Researcher: The target is a RelE/StbE family mRNA interferase toxin from Candidatus Shapirobacteria: MKVIFDTKFRKIIKKRFPKSSMVRYQFTNRLKMFIDDPKNDVLKCHKLTGKMAGLNAMSVNGDVRAIYYMKCEDVACFIDIGTHNQVYGK

The starting binder is a nanobody, numbered sequentially along its chain: QVQLQESGGGLVQAGGSLRLSCAASGRLSSDSVSGWFRQAPGKEREFVAAIDWSGSDINYADSVKGRFTISRDNAKNTVYLQMNSLKPEDTAVYYCAAWRIRGVLIVEQYWGQGTQVTVSS

Where do they meet?

Modeller: The nanobody's CDR1 and CDR2 meet a target loop running from Pro18 to Ser21. CDR3 lies against helical residues, including target Arg24, Tyr25, Phe27 and Thr28, and reaches Phe5 on a strand. All structures and effects here come from comparing computed models, not from measurement.

Researcher: What do S30T and I101Y do? Ser30 in CDR1 grazes target Lys19, and Ile101 in CDR3 rests against Lys19 and Arg24.

Modeller: They give a predicted gain, making this the working design. Thr30 has no stable contact, while Tyr101 keeps the packing and hydrogen-bonds to the backbone of target Tyr25. A ring plausibly suits the long lysine and arginine side chains, though neither substitution is isolated.

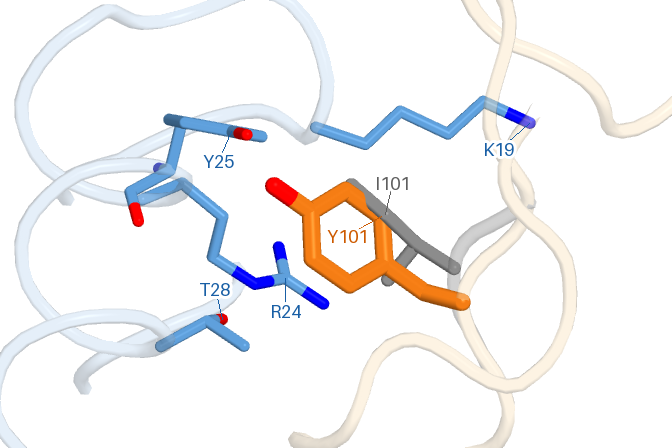
I101Y beside target Lys19, Arg24 and Tyr25, with the old side chain gray, the new one orange and target residues blue. Dashes in these pictures mark polar contacts in a single prediction; the text counts only contacts that most of the models share.

Researcher: And D31E with Y101W? Binder Asp31 makes a backbone hydrogen bond with target Lys19, and Tyr101 has the contacts just described.

Modeller: The predicted loss is large, so both are dropped. The complex has no reliable placement. Both side chains grow, so crowding is conceivable.

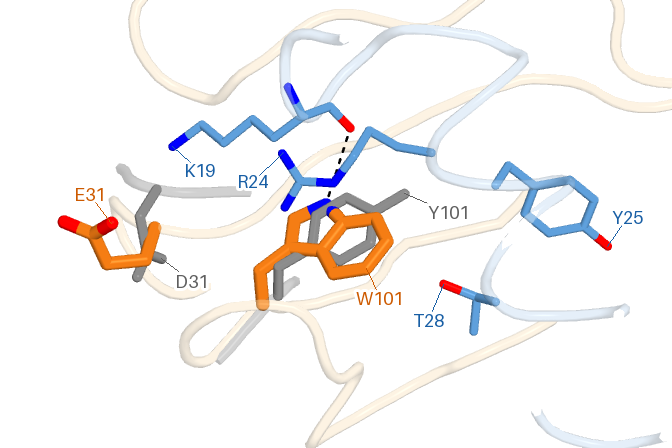
Y101W and D31E with target Lys19, Arg24 and Tyr25.

Researcher: Suppose Y101I removes that ring, while I106V shortens a CDR3 residue touching target Tyr25 and Thr28?

Modeller: The prediction hardly moves, and the working design stays. Ile101 loses the hydrogen bond, while Val106 keeps its packing and bonds through its backbone to Thr28. The changes may offset each other.

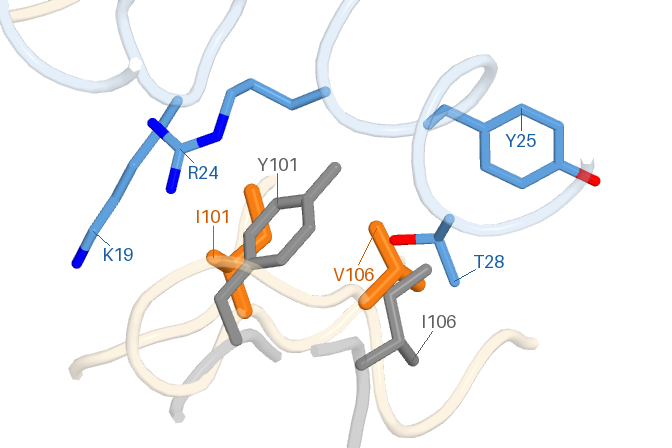
Y101I and I106V with target Lys19, Arg24, Tyr25 and Thr28.

Researcher: What about N59W and Q109E? Asn59 in CDR2 touches target Ser20 and Ser21; Gln109 in CDR3 hydrogen-bonds to target Tyr25.

Modeller: This pair brings a predicted gain and is carried forward. Trp59 extends to target Met22, and Glu109 packs against Tyr25 while keeping the bond. Either added contact could help, since indole suits methionine's nonpolar surface and a carboxylate accepts hydrogen bonds well.

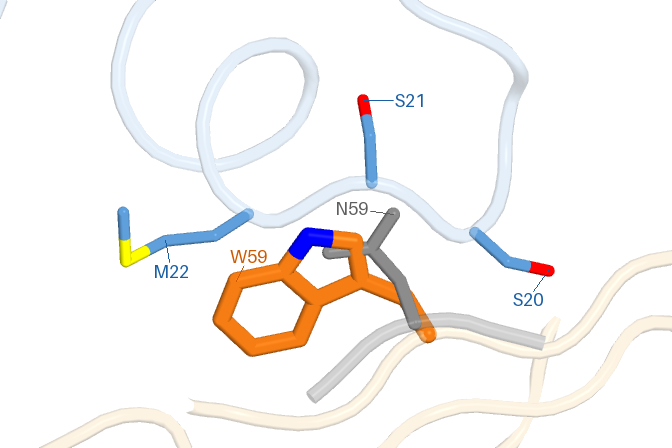
N59W with target Ser20, Ser21 and Met22.

Researcher: How does Y101I fare with L105F? Tyr101 still meets target Lys19, Arg24 and Tyr25, and Leu105 in CDR3 touches target Leu31.

Modeller: A predicted loss, so neither is kept. Phe105 reaches target Phe5 and Ile35 too, but Ile101 retains only Arg24, and binder Val104 loses a backbone bond to Thr28. The bulkier residue may shift the loop.

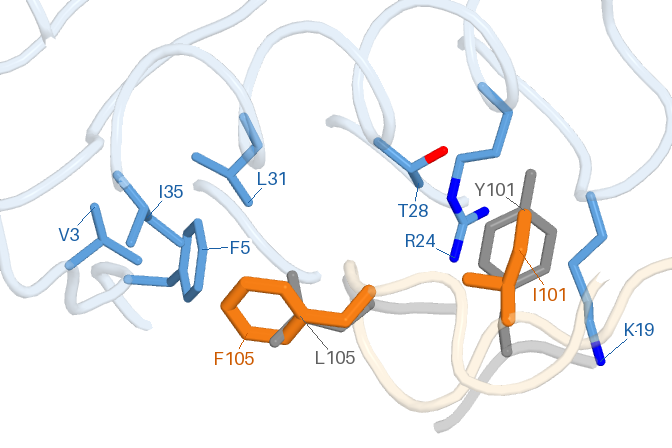
Y101I and L105F with target Phe5, Lys19, Arg24, Leu31 and Ile35.

Researcher: And I106F alone, where isoleucine lies against target Tyr25 and Thr28?

Modeller: It joins the working design with a predicted gain. Phe106 keeps both neighbours and makes a backbone bond to Thr28, while binder Leu105 picks up target Phe5, Phe27 and Thr28. Valine makes that bond too, so the ring's fit is the likelier cause.

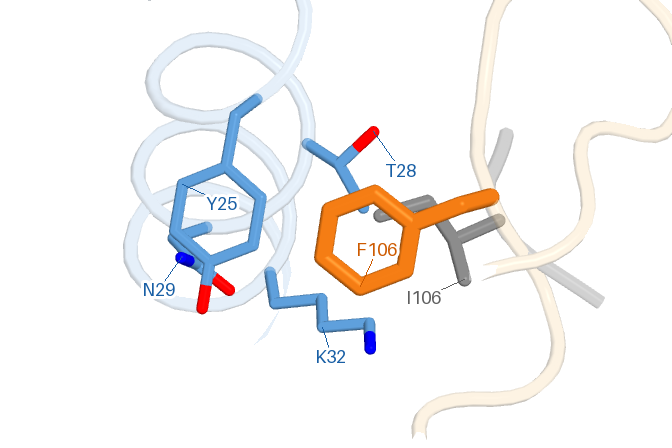
I106F with target Tyr25, Thr28, Asn29 and Lys32.

Researcher: What if F106H replaces that ring, and E109F replaces the glutamate bonded to target Tyr25?

Modeller: Both are set aside after a large predicted loss. No trustworthy pose emerges. Histidine is more polar and phenylalanine cannot make glutamate's hydrogen bond, so either might disturb the contacts around Tyr25.

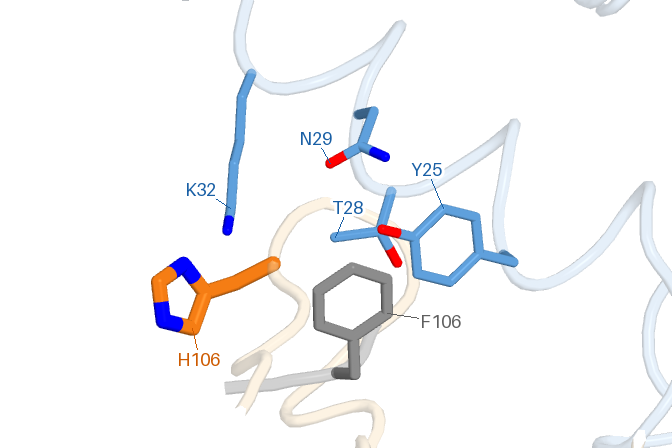
F106H, laid onto the earlier design's pose, with target Tyr25, Thr28, Asn29 and Lys32.

Researcher: And E109F with Y101E? Glu109 holds target Tyr25, while Tyr101 touches Lys19 and Arg24 and bonds to the backbone of Arg24 and Tyr25.

Modeller: That is a large predicted loss, leaving the working design unchanged. The pose is uncertain. Glutamate might seem suited to those basic residues, but any benefit fails to make up for what the pair removes.

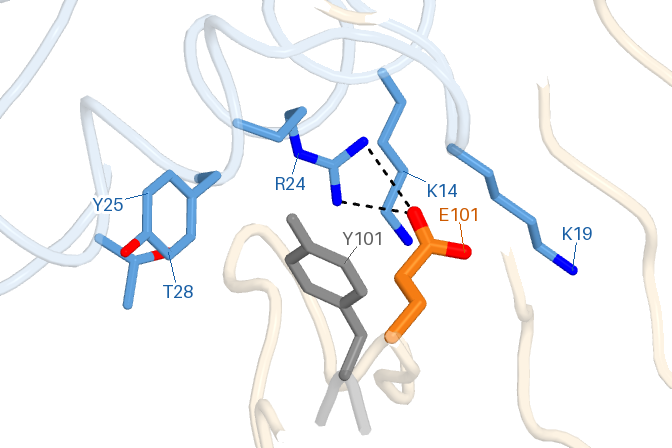
Y101E with target Lys14, Lys19, Arg24 and Tyr25.

Researcher: Consider W59Y with Y101M. Trp59 covers target Ser20, Ser21 and Met22, and Tyr101 sits as before.

Modeller: The predicted loss is large, and neither stays. Without a dependable structure, I can only suggest that a smaller ring and a flexible chain together offer too little firm packing.

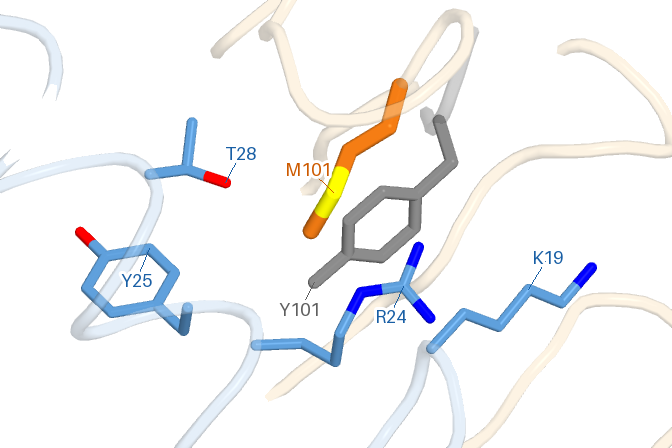
Y101M with target Lys19, Arg24, Tyr25 and Thr28.

Researcher: What comes of Y101F and L105I? Tyr101 has its packing and bonds, and Leu105 touches target Phe5, Phe27, Thr28 and Leu31.

Modeller: A predicted gain, and both enter the working design. Phe101 packs against target Lys19 and Arg24 without the hydrogen bonds, so the hydroxyl seems dispensable. Ile105 touches only Phe27 and Thr28, while binder Val104 gains a backbone bond to Arg24. The loop may sit better, though the contacts don't clearly explain it.

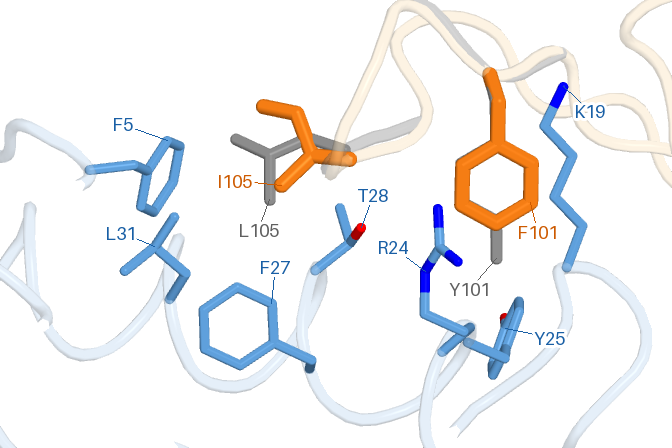
L105I and Y101F with target Lys19, Arg24, Phe27 and Thr28.

Researcher: How about V33Y and D52E? Val33 in CDR1 meets target Lys19 and Ser20; Asp52 in CDR2 just brushes Ser20.

Modeller: They cause a large predicted loss and are discarded. The nanobody cannot be placed with confidence. Perhaps there is little room for longer side chains beside this target loop.

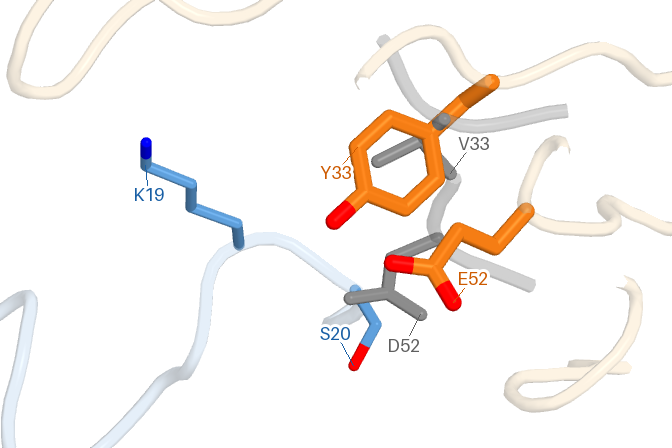
V33Y and D52E with target Lys19 and Ser20.

Researcher: And F101W with E109W, replacing the ring on target Lys19 and Arg24 and the glutamate on Tyr25?

Modeller: A large predicted loss rules out the pair. There is no credible pose to inspect. Tryptophan may be too bulky at either position, and it cannot accept glutamate's hydrogen bond.

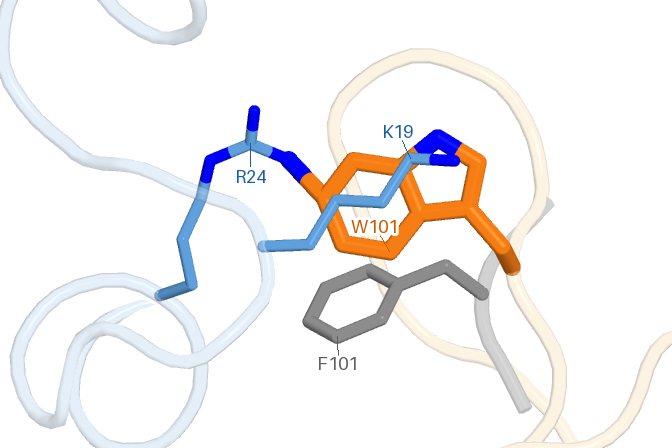
F101W with target Lys19 and Arg24.

Researcher: What does I105V do alone? Ile105 rests on target Phe27 and Thr28.

Modeller: The prediction is essentially level, so isoleucine stays. Valine touches the same residues, suggesting that the extra carbon adds little.

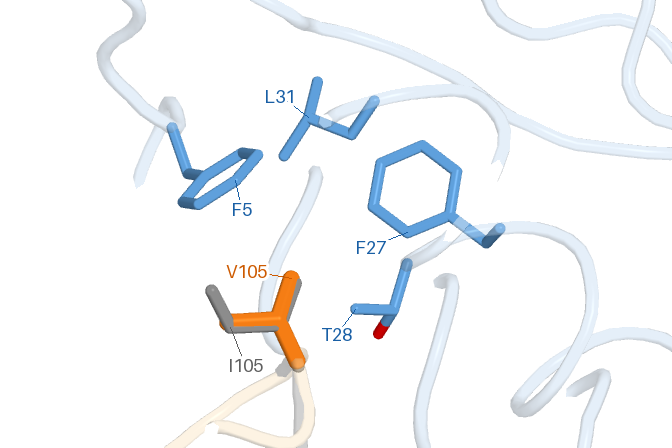
I105V with target Phe5, Phe27, Thr28 and Leu31.

Researcher: And W59N with W99F? Trp59 spans target Ser20 to Met22, and Trp99 in CDR3 leans on target Tyr25.

Modeller: No appreciable change is predicted, and both tryptophans remain. Asn59 loses Met22 but hydrogen-bonds to Ser20, and Phe99 still meets Tyr25. Binder Glu109 leaves Tyr25 for a salt bridge with target Lys32. These new polar contacts may compensate.

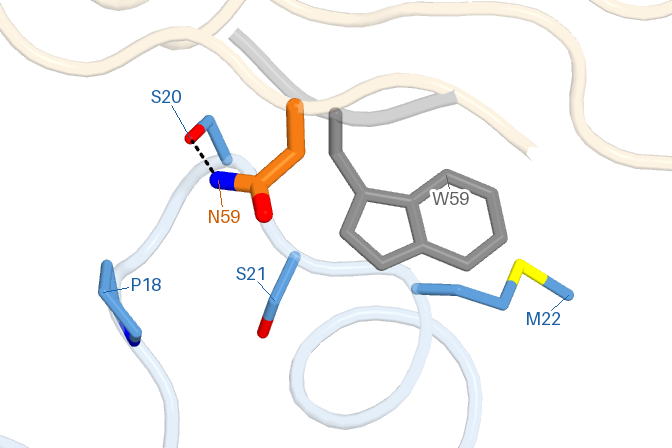
W59N with target Pro18, Ser20, Ser21 and Met22.

Researcher: What about W59Q at that same spot, with E109W replacing the glutamate on target Tyr25?

Modeller: Here the predicted loss is large, so neither is adopted. The placement is unreliable. Every variant with an aromatic residue at 109 has fared this way, which casts suspicion there, although each carries another substitution.

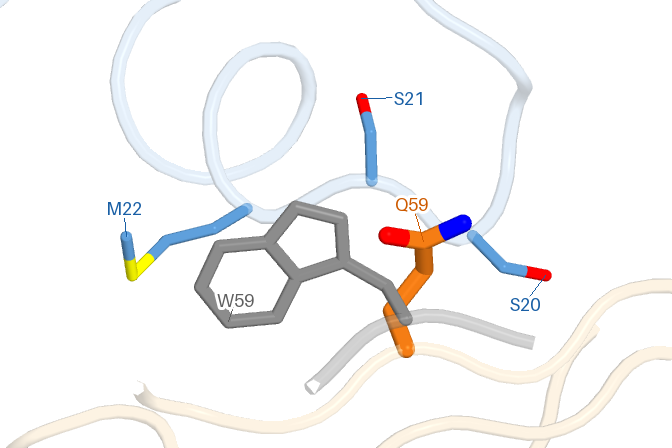
W59Q with target Ser20, Ser21 and Met22.

Researcher: And W99V with F106N? Both binder rings touch target Tyr25, and Phe106 also meets Thr28.

Modeller: The working design stays, as this gives a large predicted loss. No convincing complex forms in the model. Removing both rings probably strips too much nonpolar cover from Tyr25.

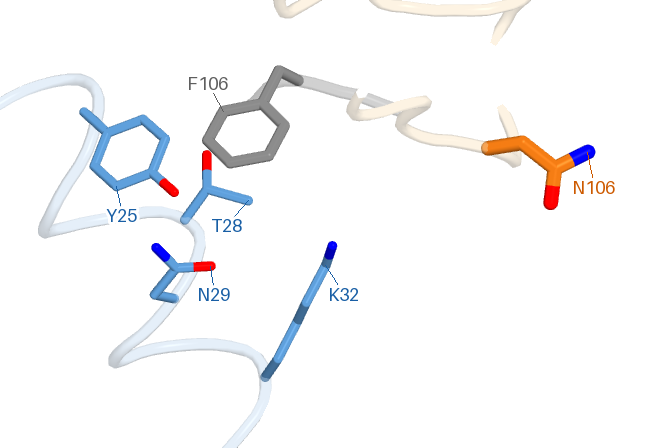
F106N, laid onto the earlier design's pose, with target Tyr25, Thr28, Asn29 and Lys32.

Researcher: What if W59N and F106I restore the starting residues, replacing the rings on target Ser20 to Met22 and on Tyr25 and Thr28?

Modeller: The result is a predicted loss, and the rings stay. Asn59 touches only Ser20, and binder Asp57 and Gly103 lose backbone bonds to target Ser20 and Arg24. Ile106 keeps the same contacts, but probably fills the space less well, consistent with the earlier I106F gain.

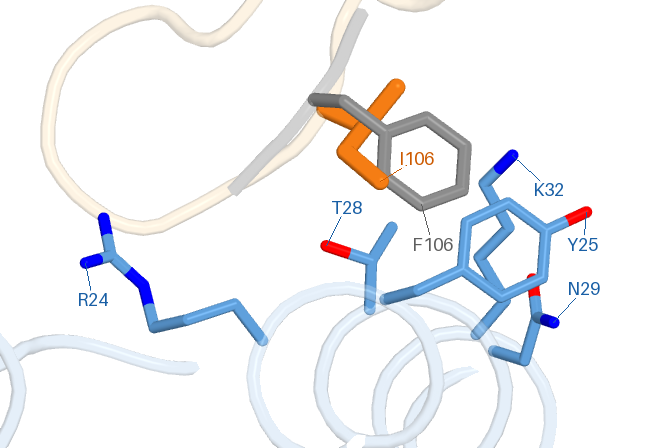
F106I with target Arg24, Tyr25, Thr28, Asn29 and Lys32.

Researcher: Which design is best overall?

Modeller: The one carrying S30T, N59W, I101F, L105I, I106F and Q109E, a large predicted gain over the start, with a confidently modelled interface: QVQLQESGGGLVQAGGSLRLSCAASGRLSTDSVSGWFRQAPGKEREFVAAIDWSGSDIWYADSVKGRFTISRDNAKNTVYLQMNSLKPEDTAVYYCAAWRFRGVIFVEEYWGQGTQVTVSS

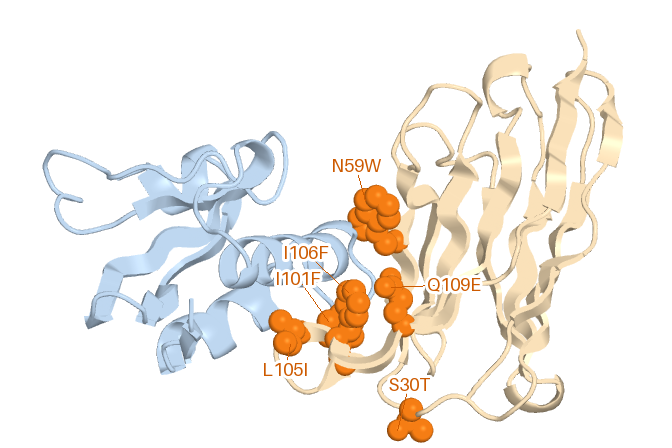
The whole final complex, with the target pale blue, the binder pale orange and side chains that differ from the start as orange spheres.

Researcher: So what does this target want from a binder?

Modeller: The predictions favor nonpolar cover around target Tyr25, supplied by binder Phe37, Trp99 and Phe106, with Glu109 adding a hydrogen bond. Phe106 has the clearest support, since its gain is isolated. Phenylalanine or tyrosine at binder 101 suits target Lys19 and Arg24. Val104 reaches target Phe5, Ile13 and Phe27, and a compact aliphatic residue at 105 suffices against Phe27 and Thr28. CDR3 backbone bonds to Arg24 and Thr28 accompany this packing. At the target loop, binder Val33, Ala50 and Asp57 meet Ser20, while Trp59 reaches Met22, though asparagine can serve in one pairing.

The predictions discourage aromatics at binder 109, polar residues at 106, phenylalanine at 105, tryptophan, glutamate or methionine at 101, and enlarging 33 and 52. Each warning comes from paired substitutions, so individual blame remains uncertain.